Designing a minibinder for the edge of a β-strand

An exposed β-strand asks two things of a partner: a backbone aligned to meet its hydrogen bonds, and side chains that suit the surrounding surface. On this DUF5625 domain-containing protein from Pseudomonas, that surface mixes greasy tryptophan rings with charged groups that prefer to stay wet. All structures and binding outcomes here come from computational prediction, not from measurement.

The target sequence: MKGFPFTLCVLCITPCGGAVKAADAAPLSLKTSGAVAGLSVRIAQGDSYSVRIDYYYPPADLAARKTLWEGAGGVQDNGAPFNVNLRIYDVDDAVVIQDRRISHPTLSSWGDGVLHAELSEVHLPRGRYQITVERRGSAGAIADYRAGVSLVKSW

The starting binder, 67 residues long: GKPQYASNSDESVRAKQLGDRVTVYADGKEYVLFVDPSFSVLRIDAAEKRVLFINEKTDDFIIQDYG

Here is the predicted structure of the unmutated complex.
Amino acid sequence: MKGFPFTLCVLCITPCGGAVKAADAAPLSLKTSGAVAGLSVRIAQGDSYSVRIDYYYPPADLAARKTLWEGAGGVQDNGAPFNVNLRIYDVDDAVVIQDRRISHPTLSSWGDGVLHAELSEVHLPRGRYQITVERRGSAGAIADYRAGVSLVKSW
Amino acid sequence: GKPQYASNSDESVRAKQLGDRVTVYADGKEYVLFVDPSFSVLRIDAAEKRVLFINEKTDDFIIQDYG
Repeated sequence: MKGFPFTLCVLCITPCGGAVKAADAAPLSLKTSGAVAGLSVRIAQGDSYSVRIDYYYPPADLAARKTLWEGAGGVQDNGAPFNVNLRIYDVDDAVVIQDRRISHPTLSSWGDGVLHAELSEVHLPRGRYQITVERRGSAGAIADYRAGVSLVKSW
Repeated sequence: GKPQYASNSDESVRAKQLGDRVTVYADGKEYVLFVDPSFSVLRIDAAEKRVLFINEKTDDFIIQDYG
């Protein structure tokens, strides 16, 4: 019975996966070119989803918000100073369903203490997916900010 | 112009801004607010049914109730 503890770990990982929420964002470093964020998700209900970068700031720190807004290219809709490669892998069918480069991702939405840049809107049937975002280039003035990648239902 | 989207932290209330028009989606209803286009949604307070806006040029704030 050599695989039981190993099998239990796999089972525990699977049942905890639901629709991705903002709180489940995978960390993405803005300090290092070539940084990678990986997000494993389980889609319980087929729908249209948005893959996005999330830039965090303390909600009461409006100077940080302004620096982040300007540095992510929000003033002129110029986008961030870097590019990302987005890959979406269908785990159940063992197939890559999206593999694309997004240049200078632009801000698309925001919440309390967070700015969002949508990388792609994609229909995801029920199933399991691995989403990978690799960032390339300097982040300039926003390099020290916390960022992540998340998947949310589209509007 | 290009629509801009905002929400509160649990995404139970959402707002879409297109120019001076801000549509707030809450509790299965739509509420329309108007604000100078230089303002953006900063925070949504679902309990008080209000939106805090910031003027991106001046850092001034305004609050509008939607419920």

The binder's first strand pairs with the target's backbone at W110. Target W155 lies in a loop, and a target helix presents L62, R65, K66 and W69. Each variant is built on the best design so far, the incumbent, and compared with it. Residues belong to the binder unless marked as the target's.

We begin with Y5→W and R14→E. Y5 hydrogen-bonds through its backbone to target W110 and rests against target S109 and W155, while R14 also leans on that W155. Predicted affinity decreases, and the binder can no longer be placed with confidence. Arginine lies well against aromatic rings, so its loss may matter, but the bulkier residue at position 5 could also be responsible.

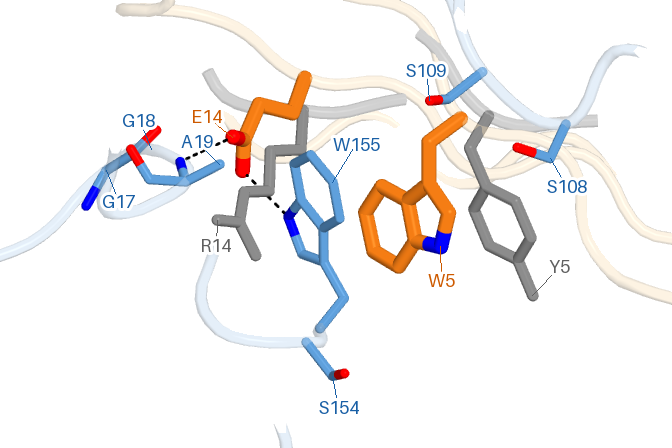
Y5→W and R14→E near target S109 and W155, with old side chains in gray, new ones in orange and target residues in blue. The close-ups each come from a single predicted structure, whose polar contacts are dashed; some don't hold up in repeat predictions, and the text doesn't count them.

A6→W replaces a lone methyl group that touches target W110. The variant scores far above the incumbent and takes its place. W6 covers target G111 as well as W110, and the binder repositions, giving up a salt bridge between E11 and target R52. Glycine has no side chain, so it probably leaves room for a broad ring to bury surface that alanine cannot reach.

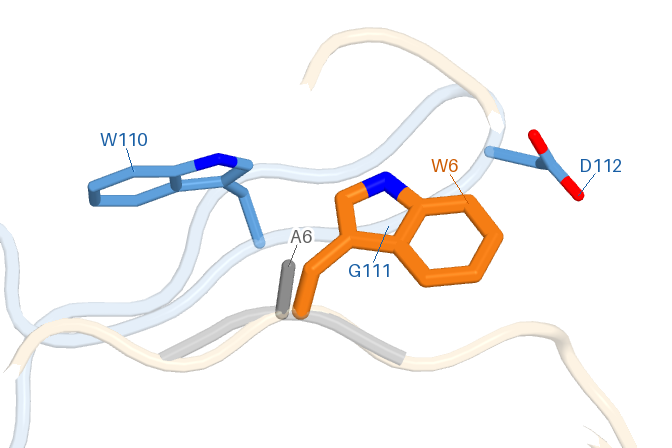
A6→W beside target W110, G111 and D112.

Next come Q4→E and E56→I. Q4 lies against target W110. E56 forms a salt bridge with target R65, hydrogen-bonds through its backbone to target K66 and touches target W69. The pair is predicted to be neutral and is not kept. E4 still meets target W110, while I56 loses the salt bridge but adds side-chain contact with target K66, perhaps an even trade.

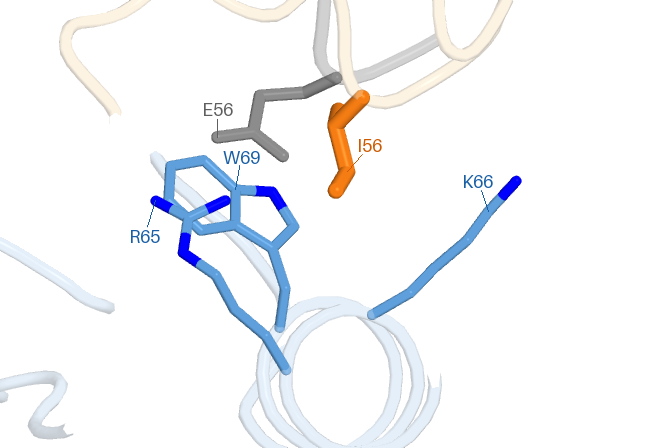
E56→I among target R65, K66 and W69.

Y25→R changes a ring that sits against target W155, and I54→L alters a residue that only grazes target R65. This variant comes out behind in the prediction. Both new side chains keep those contacts, although E11 loses touch with target A19. Arginine may be a poorer partner here than tyrosine, or leucine may suit its strand less well than β-branched isoleucine.

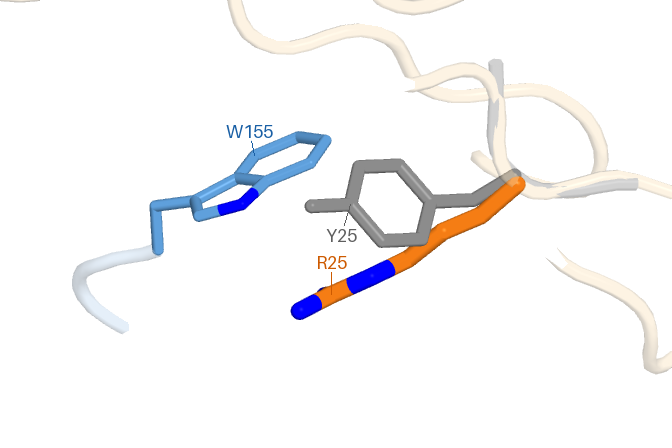
Y25→R next to target W155.

Y25→W enlarges the same ring, and L42→V shortens a side chain that meets target L62 and R65. The combination is predicted to be deleterious. W25 still contacts target W155, but V42 no longer reaches target L62. That lost hydrophobic contact is a plausible cause, though the larger ring may contribute.

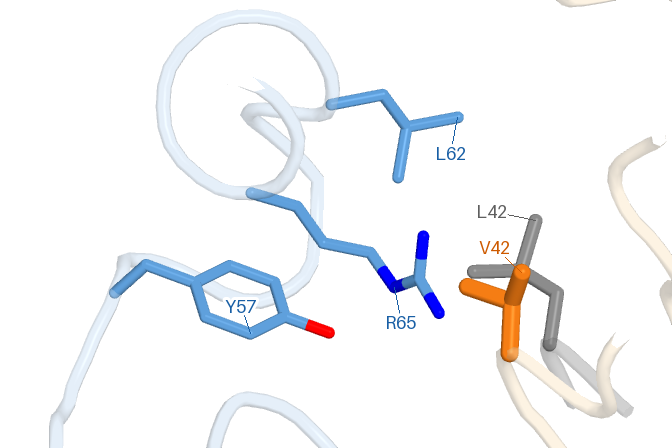
L42→V near target Y57, L62 and R65.

E11→D trims a loop residue that touches target A19, while E56→N removes the charge facing target R65. Predicted affinity is about the same, so the incumbent stays. The binder settles differently, with D11 making no lasting contact and N56 hydrogen-bonding to target R65 while still touching target W69. The salt bridge again looks replaceable.

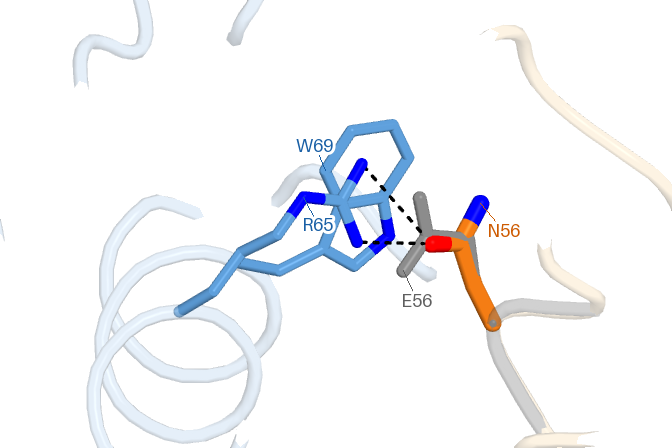
E56→N near target R65 and W69, with the old binder overlaid on the new pose.

S7→R lengthens a residue whose backbone pairs with target W110, and E56→F puts a ring in place of the acid by target R65. Together they score far below the incumbent. In an altered pose, R7 keeps the pairing and reaches target K153 and W155, but brings its positive charge close to target R52. F56 touches target R65 yet loses target K66 and W69. Repulsion, those losses or both could explain the drop.

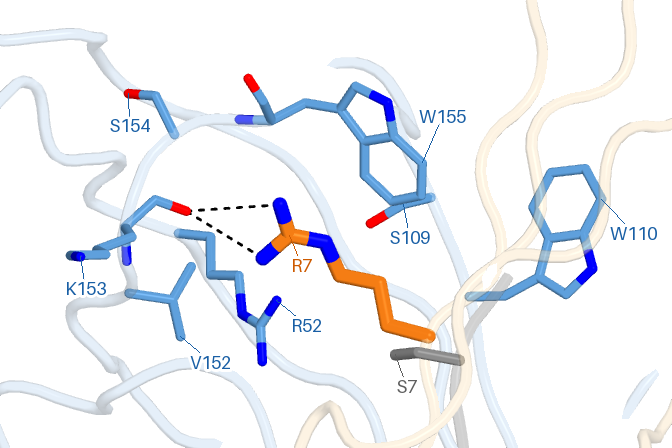
S7→R among target R52, W110, K153 and W155.

W6→S removes the ring covering target W110 and G111. Predicted affinity decreases sharply. S6 touches only target W110, the binder moves, and the salt bridge from E11 to target R52 returns. Serine thus behaves much like the original alanine, supporting the idea that this spot rewards a large side chain.

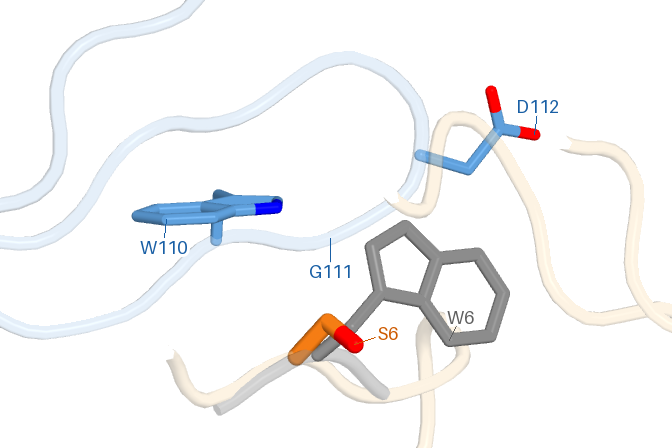
W6→S beside target W110, G111 and D112.

Q4→F changes the glutamine lying against target W110, and R43→S removes a salt bridge to target D112. The pair is predicted to be advantageous, and this variant becomes the incumbent. F4 spreads across target V75, S108 and W110, while S43 just brushes target D112. Extra buried surface could explain the gain, as could removing a long, flexible arginine, and the two effects cannot be separated.

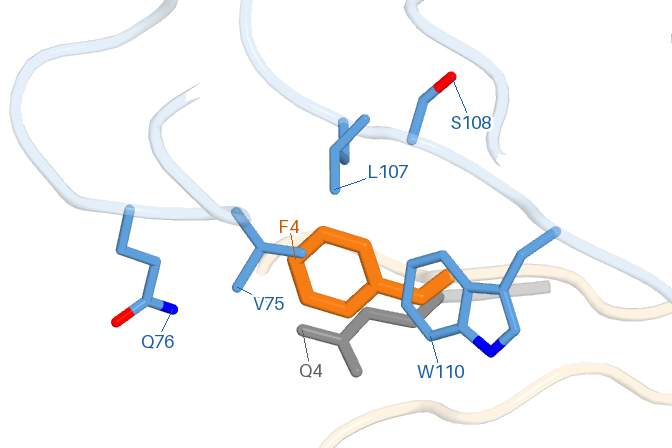
Q4→F among target V75, S108 and W110.

L42→E introduces an acid where leucine meets target L62 and R65. It is predicted to be severely damaging. E42 touches both residues but forms no salt bridge with the arginine. Elsewhere F4 loses target V75, and K2 gains polar contacts, including one to target D77. The likely cost is stripping water from a carboxylate at a greasy spot without giving it a partner.

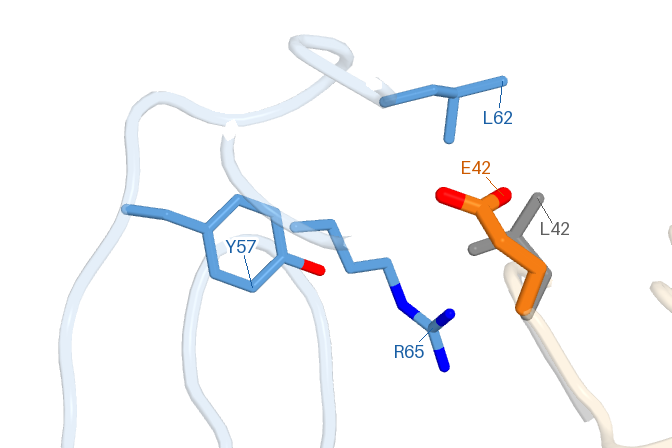
L42→E near target Y57, L62 and R65.

Y5→F removes the hydroxyl from a residue that touches target W155 and now pairs with the backbone of target S108 and W110. With it, S40→Q enlarges a serine tucked against target W110. The variant falls far behind in the prediction. F5 keeps those contacts and adds target S109, Q40 still meets target W110, and F4 slips off target V75. These modest changes do not reveal which substitution is responsible.

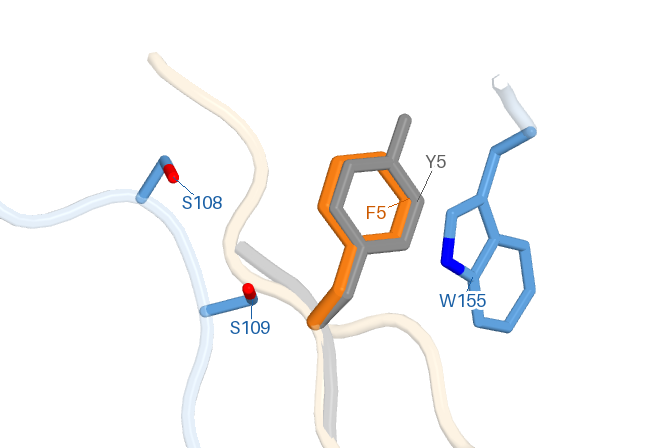
Y5→F beside target S108, S109 and W155.

Y5→F appears again, now with F4→K, which replaces the ring spanning target V75, S108 and W110. This variant scores level with the incumbent and is set aside. F5 preserves the strand pairing. K4 loses target V75 but still lies along target S108 and W110, adding a salt bridge to target D77 and a hydrogen bond to the backbone of target L107. Polar bonds seem to make up for the ring.

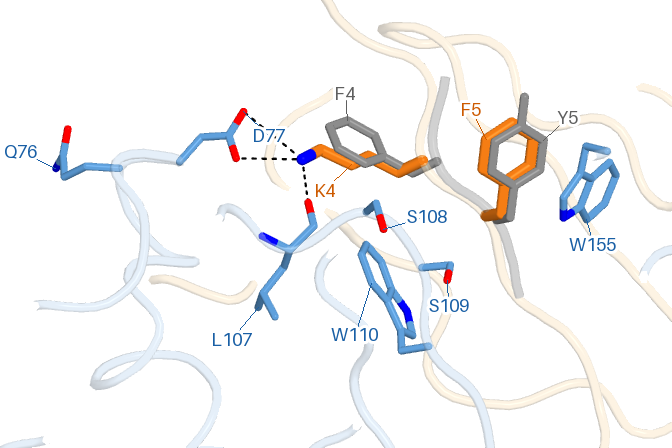
F4→K and Y5→F near target D77, L107, S108, W110 and W155.

Y5→F is then made alone, at the same spot beside target W155. It is predicted to be neutral and is not adopted. The backbone bonds and ring contact persist, so the hydroxyl appears dispensable. Suspicion for the earlier drop therefore moves to S40→Q.

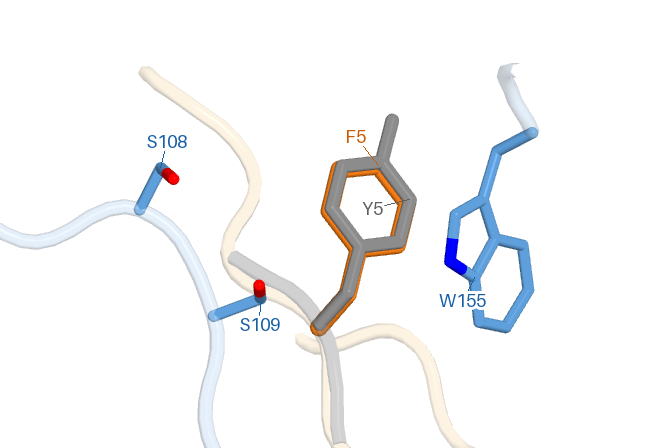
Y5→F on its own, with target S108, S109 and W155.

F4→K again takes the ring away from target V75, this time alongside G19→E, in a loop with no lasting target contact. Predicted affinity holds steady, and the incumbent remains. K4 makes the same bonds to target D77 and L107, while E19 stays clear of the target, which probably explains why it is accommodated.

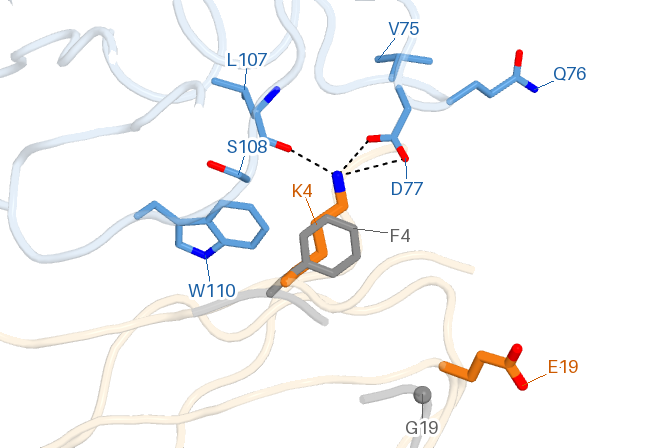
F4→K near target V75, D77, L107 and W110.

S40→Q now stands alone, changing the small residue against target W110. It scores far below the incumbent, enough to account for the drop seen when it accompanied Y5→F. Q40 still touches target W110, and the contacts offer no clear explanation. One possibility is that the space is too tight for a longer polar side chain.

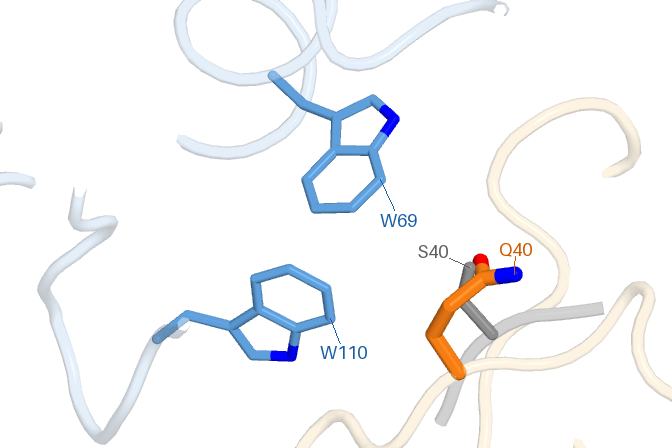
S40→Q near target W69 and W110.

P3→F alters a loop residue that skims target S108, and Y5→Q removes the ring beside target W155. The pair is predicted to be tolerated, without displacing the incumbent. F3 remains peripheral, Q5 keeps the backbone bonds and touches target W155, and K16 newly engages that tryptophan too. Position 5 seems to work mainly through its backbone, though K16 may be compensating.

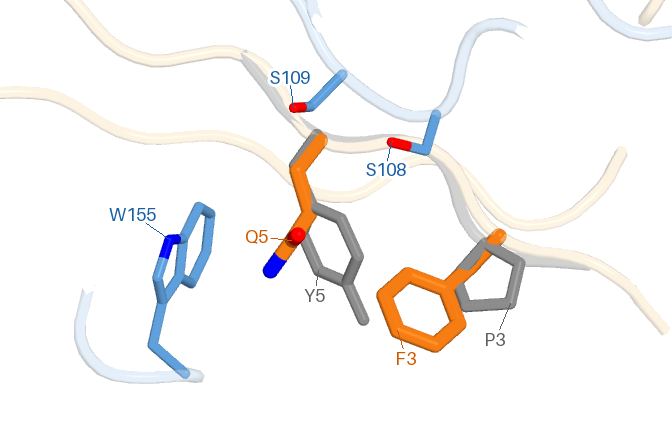
Y5→Q and P3→F near target S108, S109 and W155.

F4→K, replacing the ring over target V75 and W110, is combined with L52→Y, at a strand position away from the target. The variant comes out even in the prediction and is not retained. Y52 makes no steady contact, and K4 again bridges to target D77. The repeated result suggests that position 4 accepts either chemistry.

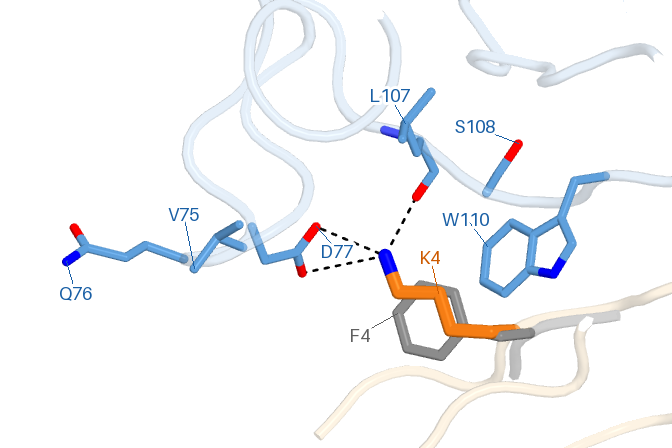
F4→K among target V75, D77, S108 and W110.

R14→Y replaces the arginine resting on target W155, and I54→T changes the residue that grazes target R65. Predicted affinity decreases steeply, and no reliable binding arrangement emerges. Both variants that replace R14 lose their placement, which points to the arginine, although each carries another substitution that could be responsible.

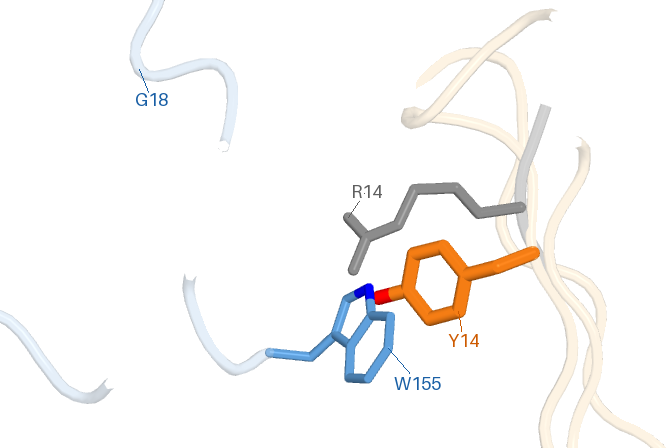
R14→Y near target G18 and W155.

The best design overall carries Q4→F, A6→W and R43→S. It has a confidently modelled interface and scores far above the start in the prediction.

Its sequence: GKPFYWSNSDESVRAKQLGDRVTVYADGKEYVLFVDPSFSVLSIDAAEKRVLFINEKTDDFIIQDYG

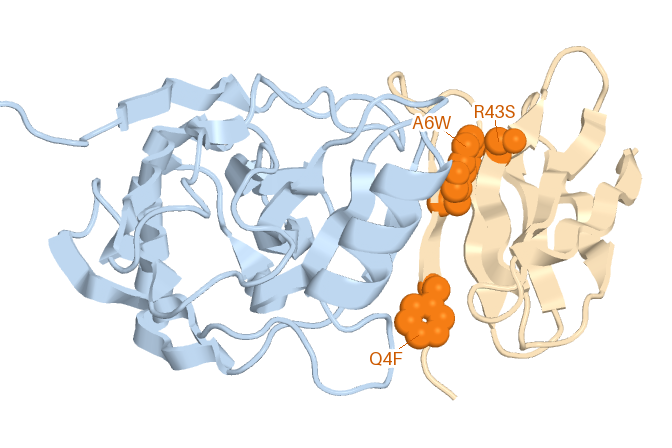
The whole final complex, with the target in pale blue, the binder in pale orange and side chains that differ from the start as orange spheres.

The predictions favor a binder that pairs with the backbone of target S108 and W110, through positions 5 and 7, and then covers the neighboring surface. The clearest preference is for a large ring at position 6, over target W110 and G111, where alanine and serine fare much worse. Position 4 can offer phenylalanine to target V75 or lysine to target D77, and position 5 accepts tyrosine, phenylalanine or glutamine. Position 40 is best left as a small serine, and position 42 as a leucine that reaches target L62. Around target W155, the predictions support keeping R14 and Y25, though neither is changed in isolation.

The salt bridges from positions 43 and 56 appear negotiable. The predictions argue most directly against a small residue at 6, glutamine at 40 and an acid at 42, and more tentatively against a positive charge at 7, close to target R52.